The YcgL domain-containing protein EBS_2123, from Pseudomonadota, presents a site where oily and polar chemistry sit side by side. A binder has to cover hydrophobic side chains on a set of strands, while finding hydrogen-bond partners for the backbone groups it shields from water. Here the binder is a nanobody (VHH).

Target sequence: MADTLDCWIYKSPRKDEMYLYVPAEDDFEAVPAALLERFGQPVFVMQLALSPERPLAREDVKQVMSNLREQGFHLQMPPKLEPYLYHGNED

Starting nanobody: EVQLVESGGGLVQPGRSLTLSCAASGFTVGALRVGWYRQAPGKQRELVAAIEGSRTSYADSVKGRFTISRDNAKNSIYLQMNSLRPEDTALYYCAAKFRLLPAPYWGQGTQVTVSS

This is the structural model for those sequences.
């Protein structure tokens, strides 16, 4: 497994502090349609190279990298919703 | 890759004006907190002006003289510096802060020297 993983970070125009990480620019294929509908039109924020040695301010970088590799995206909820992280497969 | 490139510095006389520019790549300037810092010789780097969304902030020493602005189409920020004083002499840095990262990104700096 590589020590680094590029990601592209987008923010929601509808929900402050909600972010969506994807493994390629504009690659939302793995993101559930219902999530994208609630997220709104993604607004590009930045490209970032993730590494286990470079922590994120509020997220576990290893979990973000795992989600990107295994699910094809990572959804970061606003701080008050952290215990209810979206899984992407809720029926 | 995130990059910030400052330009527009130079030597100017007291009382004159100067505009600094910062071209950004690898991120959207409208989506982050972006701003200008300065460092004079022997002093610590200090905030000059910042913009995030529709909010602006200024150091007390520059209020009424300096104006920060953002051009989303050019992905750039600017600092209009009016009524320059010798104490404004410093290396001016463009900076971008992403809430999800512990440290800001910095440009290389552009020198502003205000002298007779």
């Amino acid at each position: 497994m590589a020590d680094t993983l590029d990601c592209w970070i987008y923010k929601s125009p509808r929900k402050d502090e909600m972010y969506l990480y994807v493994p390629a620019e504009d690659d939302f294929e793995a993101v559930p349609a219902a999530l994208l509908e609630r997220f709104g039109q993604p607004v590009f924020v930045m490209q970032l190279a993730l590494s286990p040695e470079r922590p994120l301010a509020r997220e576990d970088v290893k979990q973000v990298m795992s989600n990107l590799r295994e699910q094809g995206f990572h959804l970061q909820m606003p701080p008050k919703l952290e215990p209810y992280l979206y899984h992407g497969n809720e029926d | 890759e995130v990059q910030l490139v400052e330009s527009g510095g130079g030597l100017v006389q007291p009382g004159r004006s100067l505009t600094l520019s910062c071209a950004a790549s690898g991120f959207t300037v409208g989506a982050l907190r972006v701003g200008w810092y300065r460092q004079a010789p022997g002093k610590q780097r200090e905030l000059v002006a910042a913009i995030e969304g529709s909010r602006t902030s200024y150091a007390d020493s520059v209020k009424g003289r300096f104006t920060i602005s953002r051009d989303n189409a050019k992905n750039s920020i600017y600092l209009q510096m009016n009524s320059l004083r010798p104490e404004d002499t410093a290396l001016y840095y463009c900076a971008a802060k992403f809430r999800l990262l512990p440290a800001p990104y910095w440009g290389q700096g552009t020198q502003v020297t205000v002298s007779s």

Every structure and effect on binding described here is computed by a predictive model, and none is measured. Residues are numbered sequentially along each chain, without an antibody numbering scheme.

The starting nanobody uses two loops. In CDR1, G26 and T28 form backbone hydrogen bonds with target Q47 and V45, and T28 also bonds to the backbone of target F44. Binder F27 rests on target M46, and binder A31 on target V45. In CDR3, F98, L100, L101 and Y105 together cover target I9, Y19, V45, M46, L48 and Q76. Binder R99 forms a salt bridge with target E17.

Each round mutates the running best, which is replaced only when a variant scores above it.

## Round 1: F27Y

F27Y, in CDR1, scores below the starting design. The phenylalanine lies against target M46, a favorable pairing of an aromatic ring with methionine. Tyrosine adds a hydroxyl that may be hard to accommodate there, but the variant cannot be placed reliably on the target, so this remains a guess.

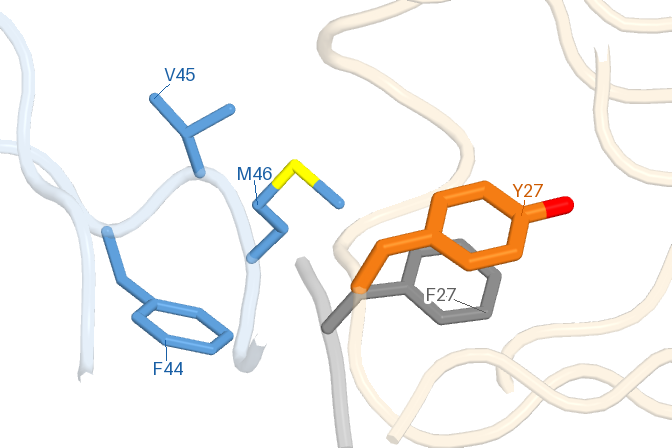
F27Y near target F44, V45 and M46, with the old side chain in gray, the new one in orange and target residues in blue. Here and below, any dashes link polar atoms that lie close in one sampled model; the text counts only contacts that most of the models share.

## Round 2: T28N and L100I

Together, T28N in CDR1 and L100I in CDR3 are expected to enhance affinity, and both enter the running best. Binder N28 keeps the threonine's hydrogen bonds and adds packing against target F44 and V45. Binder I100 retains leucine's backbone bond to target A57 and contact with target Y19, while trading target Q76 for the more hydrophobic I9 and M46.

Elsewhere, binder A31 gains a backbone hydrogen bond to target K11 and binder P102 meets target L56, though binder L101 leaves target L48. Closer packing may explain the gain, but neither mutation can be credited alone.

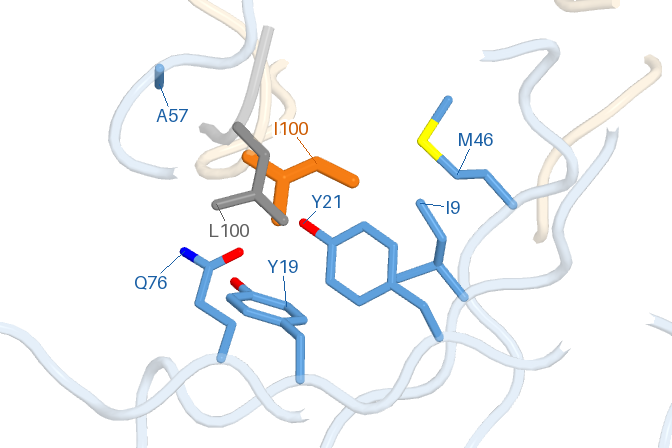
L100I among target I9, Y19, M46, A57 and Q76.

## Round 3: E52Q and L101N

With E52Q in CDR2 and L101N in CDR3, the design scores far below the running best. Binder E52 has no stable contact to lose, whereas L101 leans on target M46. Putting a polar amide on that oily surface is the likelier cause, although the mutations come together and the model gives no dependable arrangement for the variant.

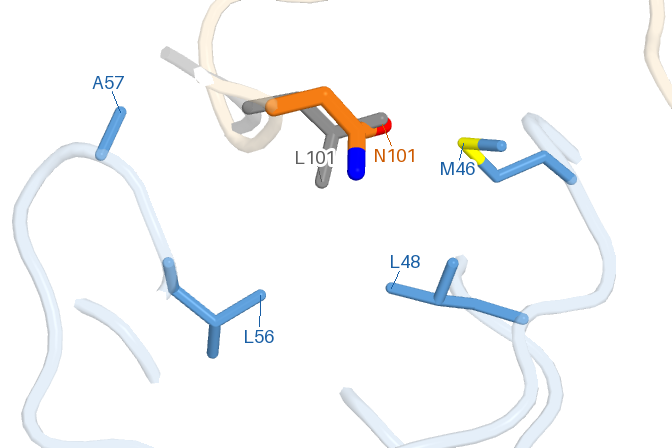
L101N near target M46, L48, L56 and A57.

## Round 4: L101Y

L101Y is expected to reduce affinity sharply. The tyrosine gives up target M46 and lies against target L48, R54, P55 and L56. Binder F98 and Y105 gain contacts, but the immediate neighbors suffer: I100 loses target M46 and P102 loses target L56. The larger ring may push this part of CDR3 out of place, so touching more residues need not mean fitting better.

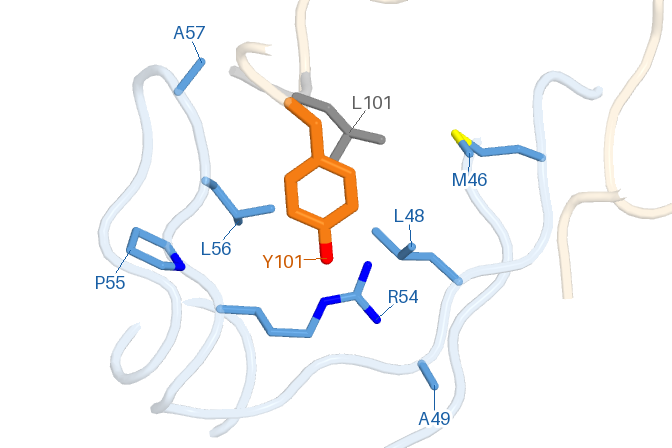
L101Y beside target M46, L48, R54, P55 and L56.

## Round 5: F98G and R99K

The CDR3 pair F98G and R99K scores about level with the running best and is not kept. Glycine removes the ring's contact with target M46. Lysine forms a salt bridge with target E17, which the arginine now merely touches, and also reaches target Y19. Either the ring contributes little at this stage, or gains elsewhere offset its loss.

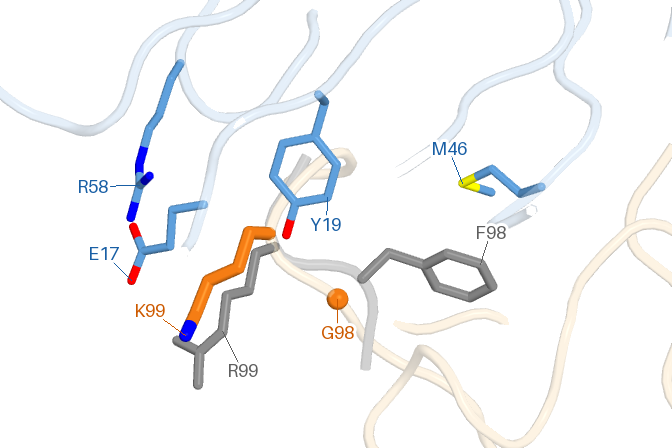
F98G and R99K with target E17, Y19, M46 and R58.

## Round 6: R99M

R99M leaves predicted affinity essentially unchanged, so arginine stays. Methionine still touches target E17, adds target Y19 and R58, and makes a backbone hydrogen bond to target Q76. The nanobody shifts, bringing its E52 into a salt bridge with target K11 but also near the like charge of target D16. A positive charge at binder position 99 appears dispensable.

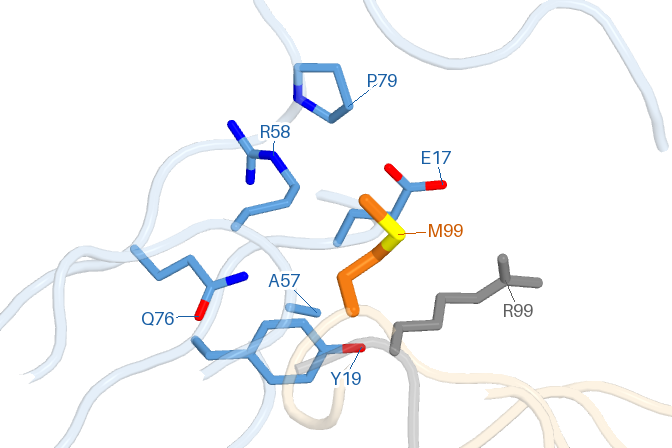
R99M near target E17, Y19, R58 and Q76.

## Round 7: I100Y

I100Y makes little difference to the score and is set aside. Tyrosine preserves the backbone bond to target A57 and the contact with target Y19. It exchanges target I9 and M46 for packing on target A57 and R58 and a hydrogen bond to target E17. Binder F98 takes over contact with target I9, which may help balance the exchange.

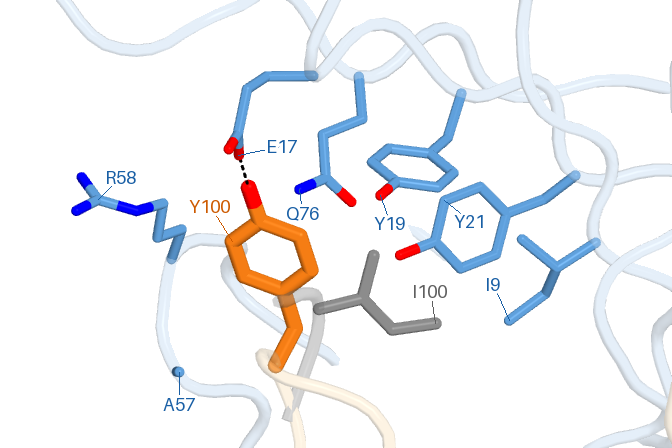
I100Y among target I9, E17, Y19, A57 and R58.

## Round 8: G26A

G26A, in CDR1, scores above the running best and is carried forward. Both residues make the same backbone hydrogen bond with target Q47, so the contacts do not explain the gain. Alanine allows fewer backbone conformations than glycine, and it may help hold the loop in a shape suited to the target strand.

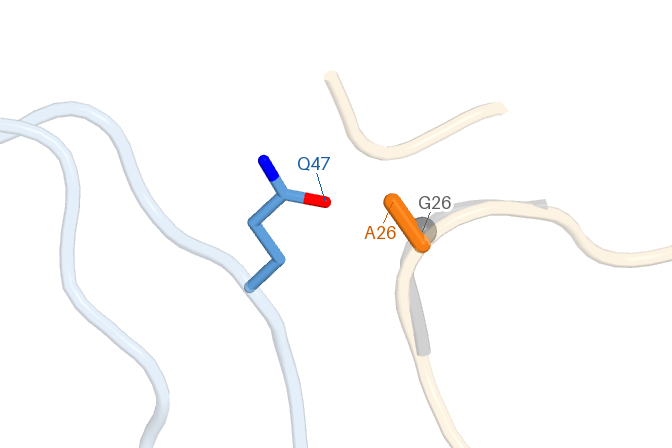
G26A beside target Q47.

## Round 9: N28I

A large drop in affinity is predicted for N28I. The asparagine is hydrogen-bonded to the backbone of target F44 and V45 and packs against both, while isoleucine makes no lasting contact. The nanobody shifts, and its A26, F27 and A31 lose their links to target Q47, M46 and K11, respectively. A branched side chain with no polar group seems unable to keep CDR1 aligned with the strand.

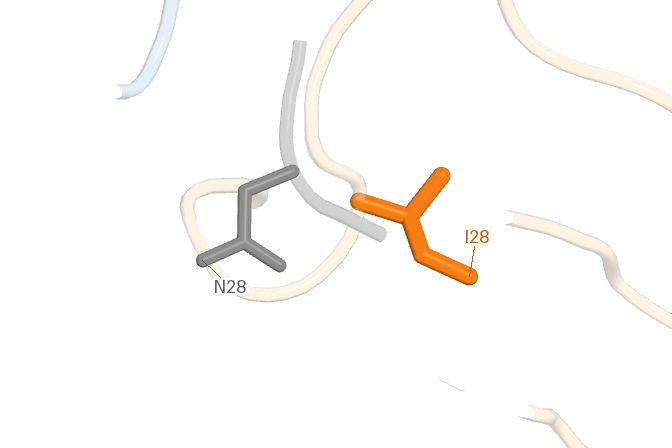
N28I, with the old binder laid onto the new pose and no target residue close enough to draw.

## Round 10: A31R

The CDR1 mutation A31R is expected to reduce affinity. Alanine sits against target K11 and V45, with its backbone bonded to that lysine. Arginine touches target V43 instead, and binder N28 loses its hydrogen bonds to the strand. The long side chain probably lacks room, and its positive charge may be unwelcome near target K11.

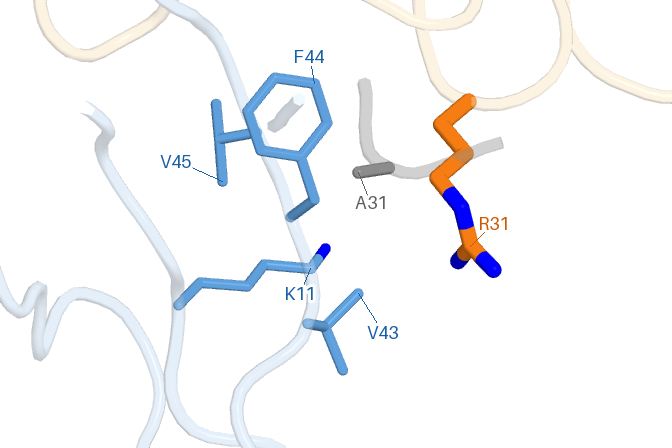
A31R near target K11, V43, F44 and V45.

## Round 11: N28E

N28E scores far below the running best. Glutamate keeps the backbone pairing with target V45 and still touches target F44, but loses the hydrogen bond to the F44 backbone and the packing on V45. Asparagine's amide can donate a hydrogen bond to a backbone carbonyl, as can threonine's hydroxyl. Glutamate and isoleucine side chains cannot, which suggests that this position needs a donor.

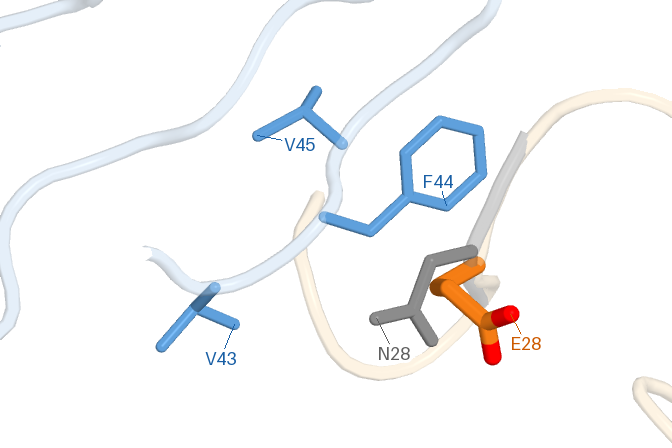
N28E alongside target V43, F44 and V45.

## Round 12: I100F

With I100F, predicted affinity stays about where it is, and isoleucine is retained. The ring keeps all of isoleucine's contacts and adds target V45. In CDR1, however, A26 loses its bond to target Q47 and L32 loses touch with target V45. As with tyrosine, position 100 seems to have room for an aromatic ring without profiting from one.

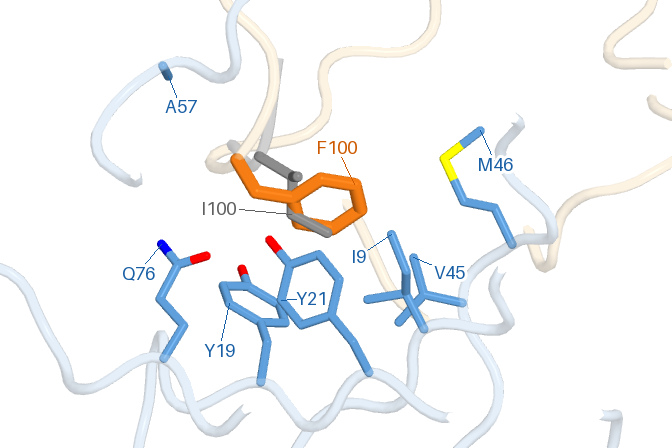
I100F among target I9, Y19, V45, M46 and A57.

## Round 13: A31W

The A31W variant scores below the running best. Tryptophan contacts target K11 and V43, but lacks alanine's backbone bond to K11 and its packing on target V45. Binder L32 also parts from that valine. Since neutral tryptophan and charged arginine both fall short, size is the simplest shared explanation.

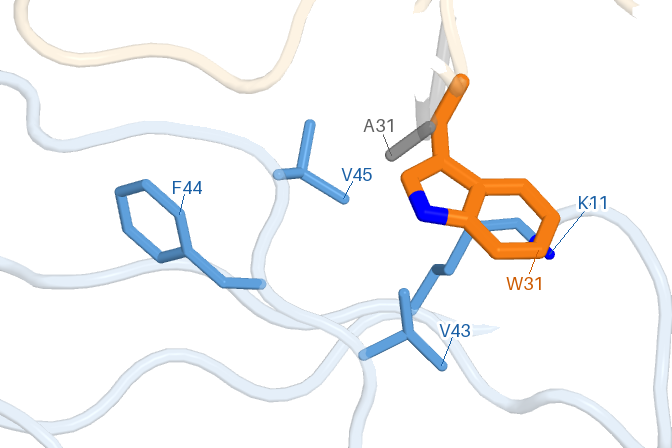
A31W near target K11, V43, F44 and V45.

## Round 14: L101I

L101I scores on a par with the running best, which keeps its leucine. In the current model that leucine rests on target M46 and L48, whereas isoleucine only grazes target L48, L56 and A57. The lighter contact carries no evident cost, so an aliphatic side chain of this size may matter more than its exact partners.

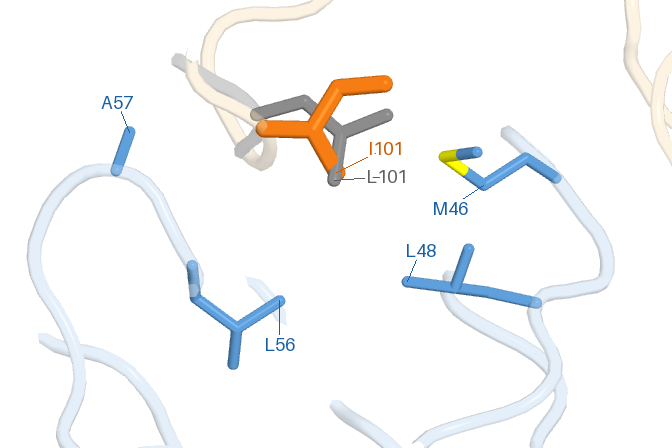
L101I with target M46, L48, L56 and A57.

## Round 15: L32V

L32V, in CDR1, is expected to enhance affinity greatly and joins the running best. Leucine presses against target V45, while the shorter valine scarcely reaches it. Binder F98 now contacts that target residue, and binder A31 stops packing against target K11 but keeps its hydrogen bond. A smaller side chain may let the two loops settle more comfortably, though these modest changes do not account for the size of the gain.

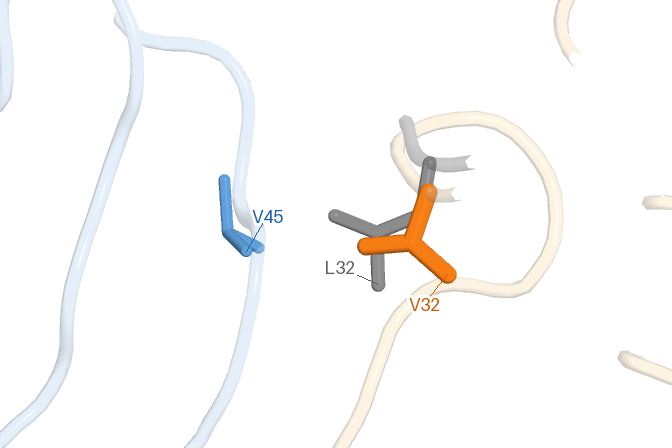
L32V beside target V45.

## Round 16: L101F

L101F falls far below the running best. Locally the ring looks acceptable, keeping target M46 and adding target L48. In CDR1, though, A26 loses its bond to target Q47, F27 leaves target M46, and N28 no longer packs against target F44. Phenylalanine has no hydroxyl yet fares as poorly as tyrosine, pointing to aromatic bulk as the likely problem.

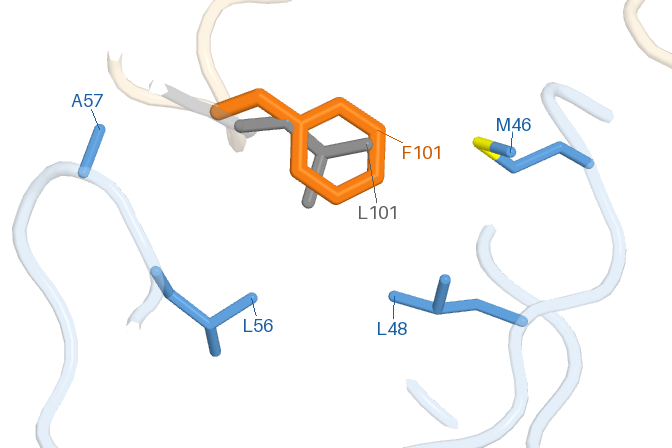
L101F near target M46, L48, L56 and A57.

## Round 17: A26G and I100P

Combining A26G with I100P is expected to reduce affinity steeply. Glycine loses the backbone bond to target Q47 and only brushes the strand. Proline keeps target Y19 and the backbone bond to target A57, but gives up target I9 and M46. Binder F27 and L101 also lose target M46, and binder Y105 loses a hydrogen bond to target R54. Round 8 suggests that the return to glycine costs something, and uncovering the hydrophobic patch may add to it, but proline is never tested alone.

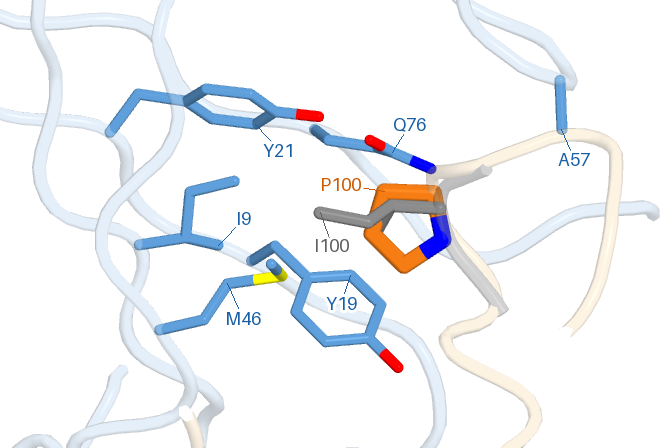
I100P among target I9, Y19, M46 and A57.

## Round 18: A31W and F98W

A31W together with F98W scores below the running best. Binder W31 again touches target K11 and V43 at the expense of the backbone bond to K11 and the contact with target V45. Binder W98 keeps target M46 but also loses V45. Because A31W is unfavorable alone in round 13, it may explain this result, leaving the effect of F98W uncertain.

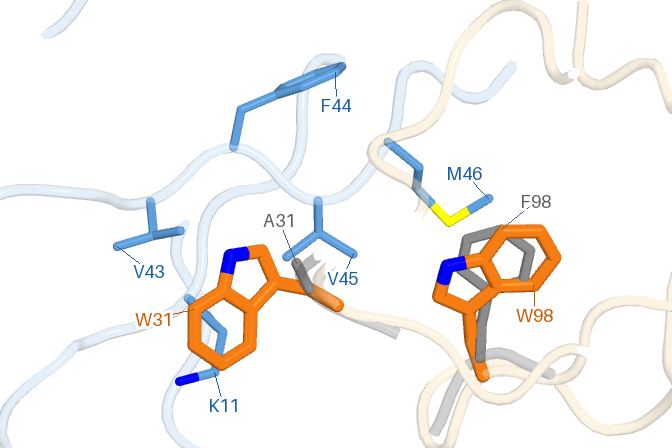
A31W and F98W with target K11, V43, V45 and M46.

## What the predictions favor

The best design overall carries G26A, T28N, L32V and L100I. It scores far above the start, and its interface is predicted with confidence.

Final nanobody: EVQLVESGGGLVQPGRSLTLSCAASAFNVGAVRVGWYRQAPGKQRELVAAIEGSRTSYADSVKGRFTISRDNAKNSIYLQMNSLRPEDTALYYCAAKFRILPAPYWGQGTQVTVSS

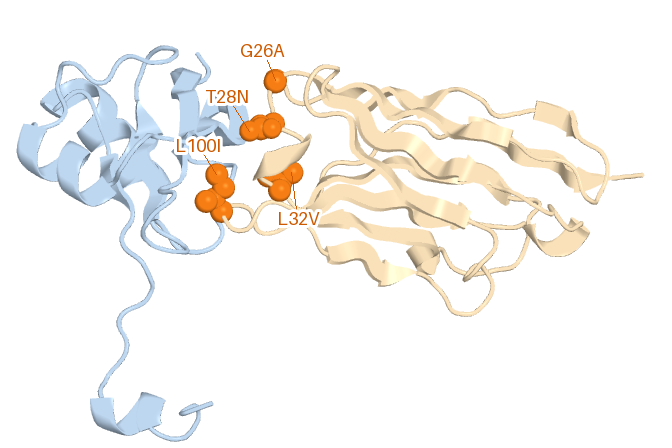
The final complex, with the target in pale blue, the binder in pale orange and side chains that differ from the start as orange spheres.

The predictions favor a CDR1 that lies closely along the target strand from F44 to Q47 and hydrogen-bonds to its backbone. Binder position 28 does best with a compact hydrogen-bond donor such as asparagine, while isoleucine and glutamate are heavily penalized. Around it, the preferred residues are alanine over glycine at 26, phenylalanine over tyrosine at 27, alanine over bulky residues at 31, and valine over leucine at 32.

In CDR3, they favor hydrophobic cover for target M46 and nearby I9, Y19 and V45, along with a backbone bond from binder position 100 to target A57. Isoleucine, phenylalanine and tyrosine score alike at 100, whereas proline is suspect. Binder positions 98 and 99 appear more forgiving, and 99 need not be charged. Binder position 101 calls for leucine or isoleucine, and the modelled results argue against aromatic rings there, and probably against a small polar side chain too.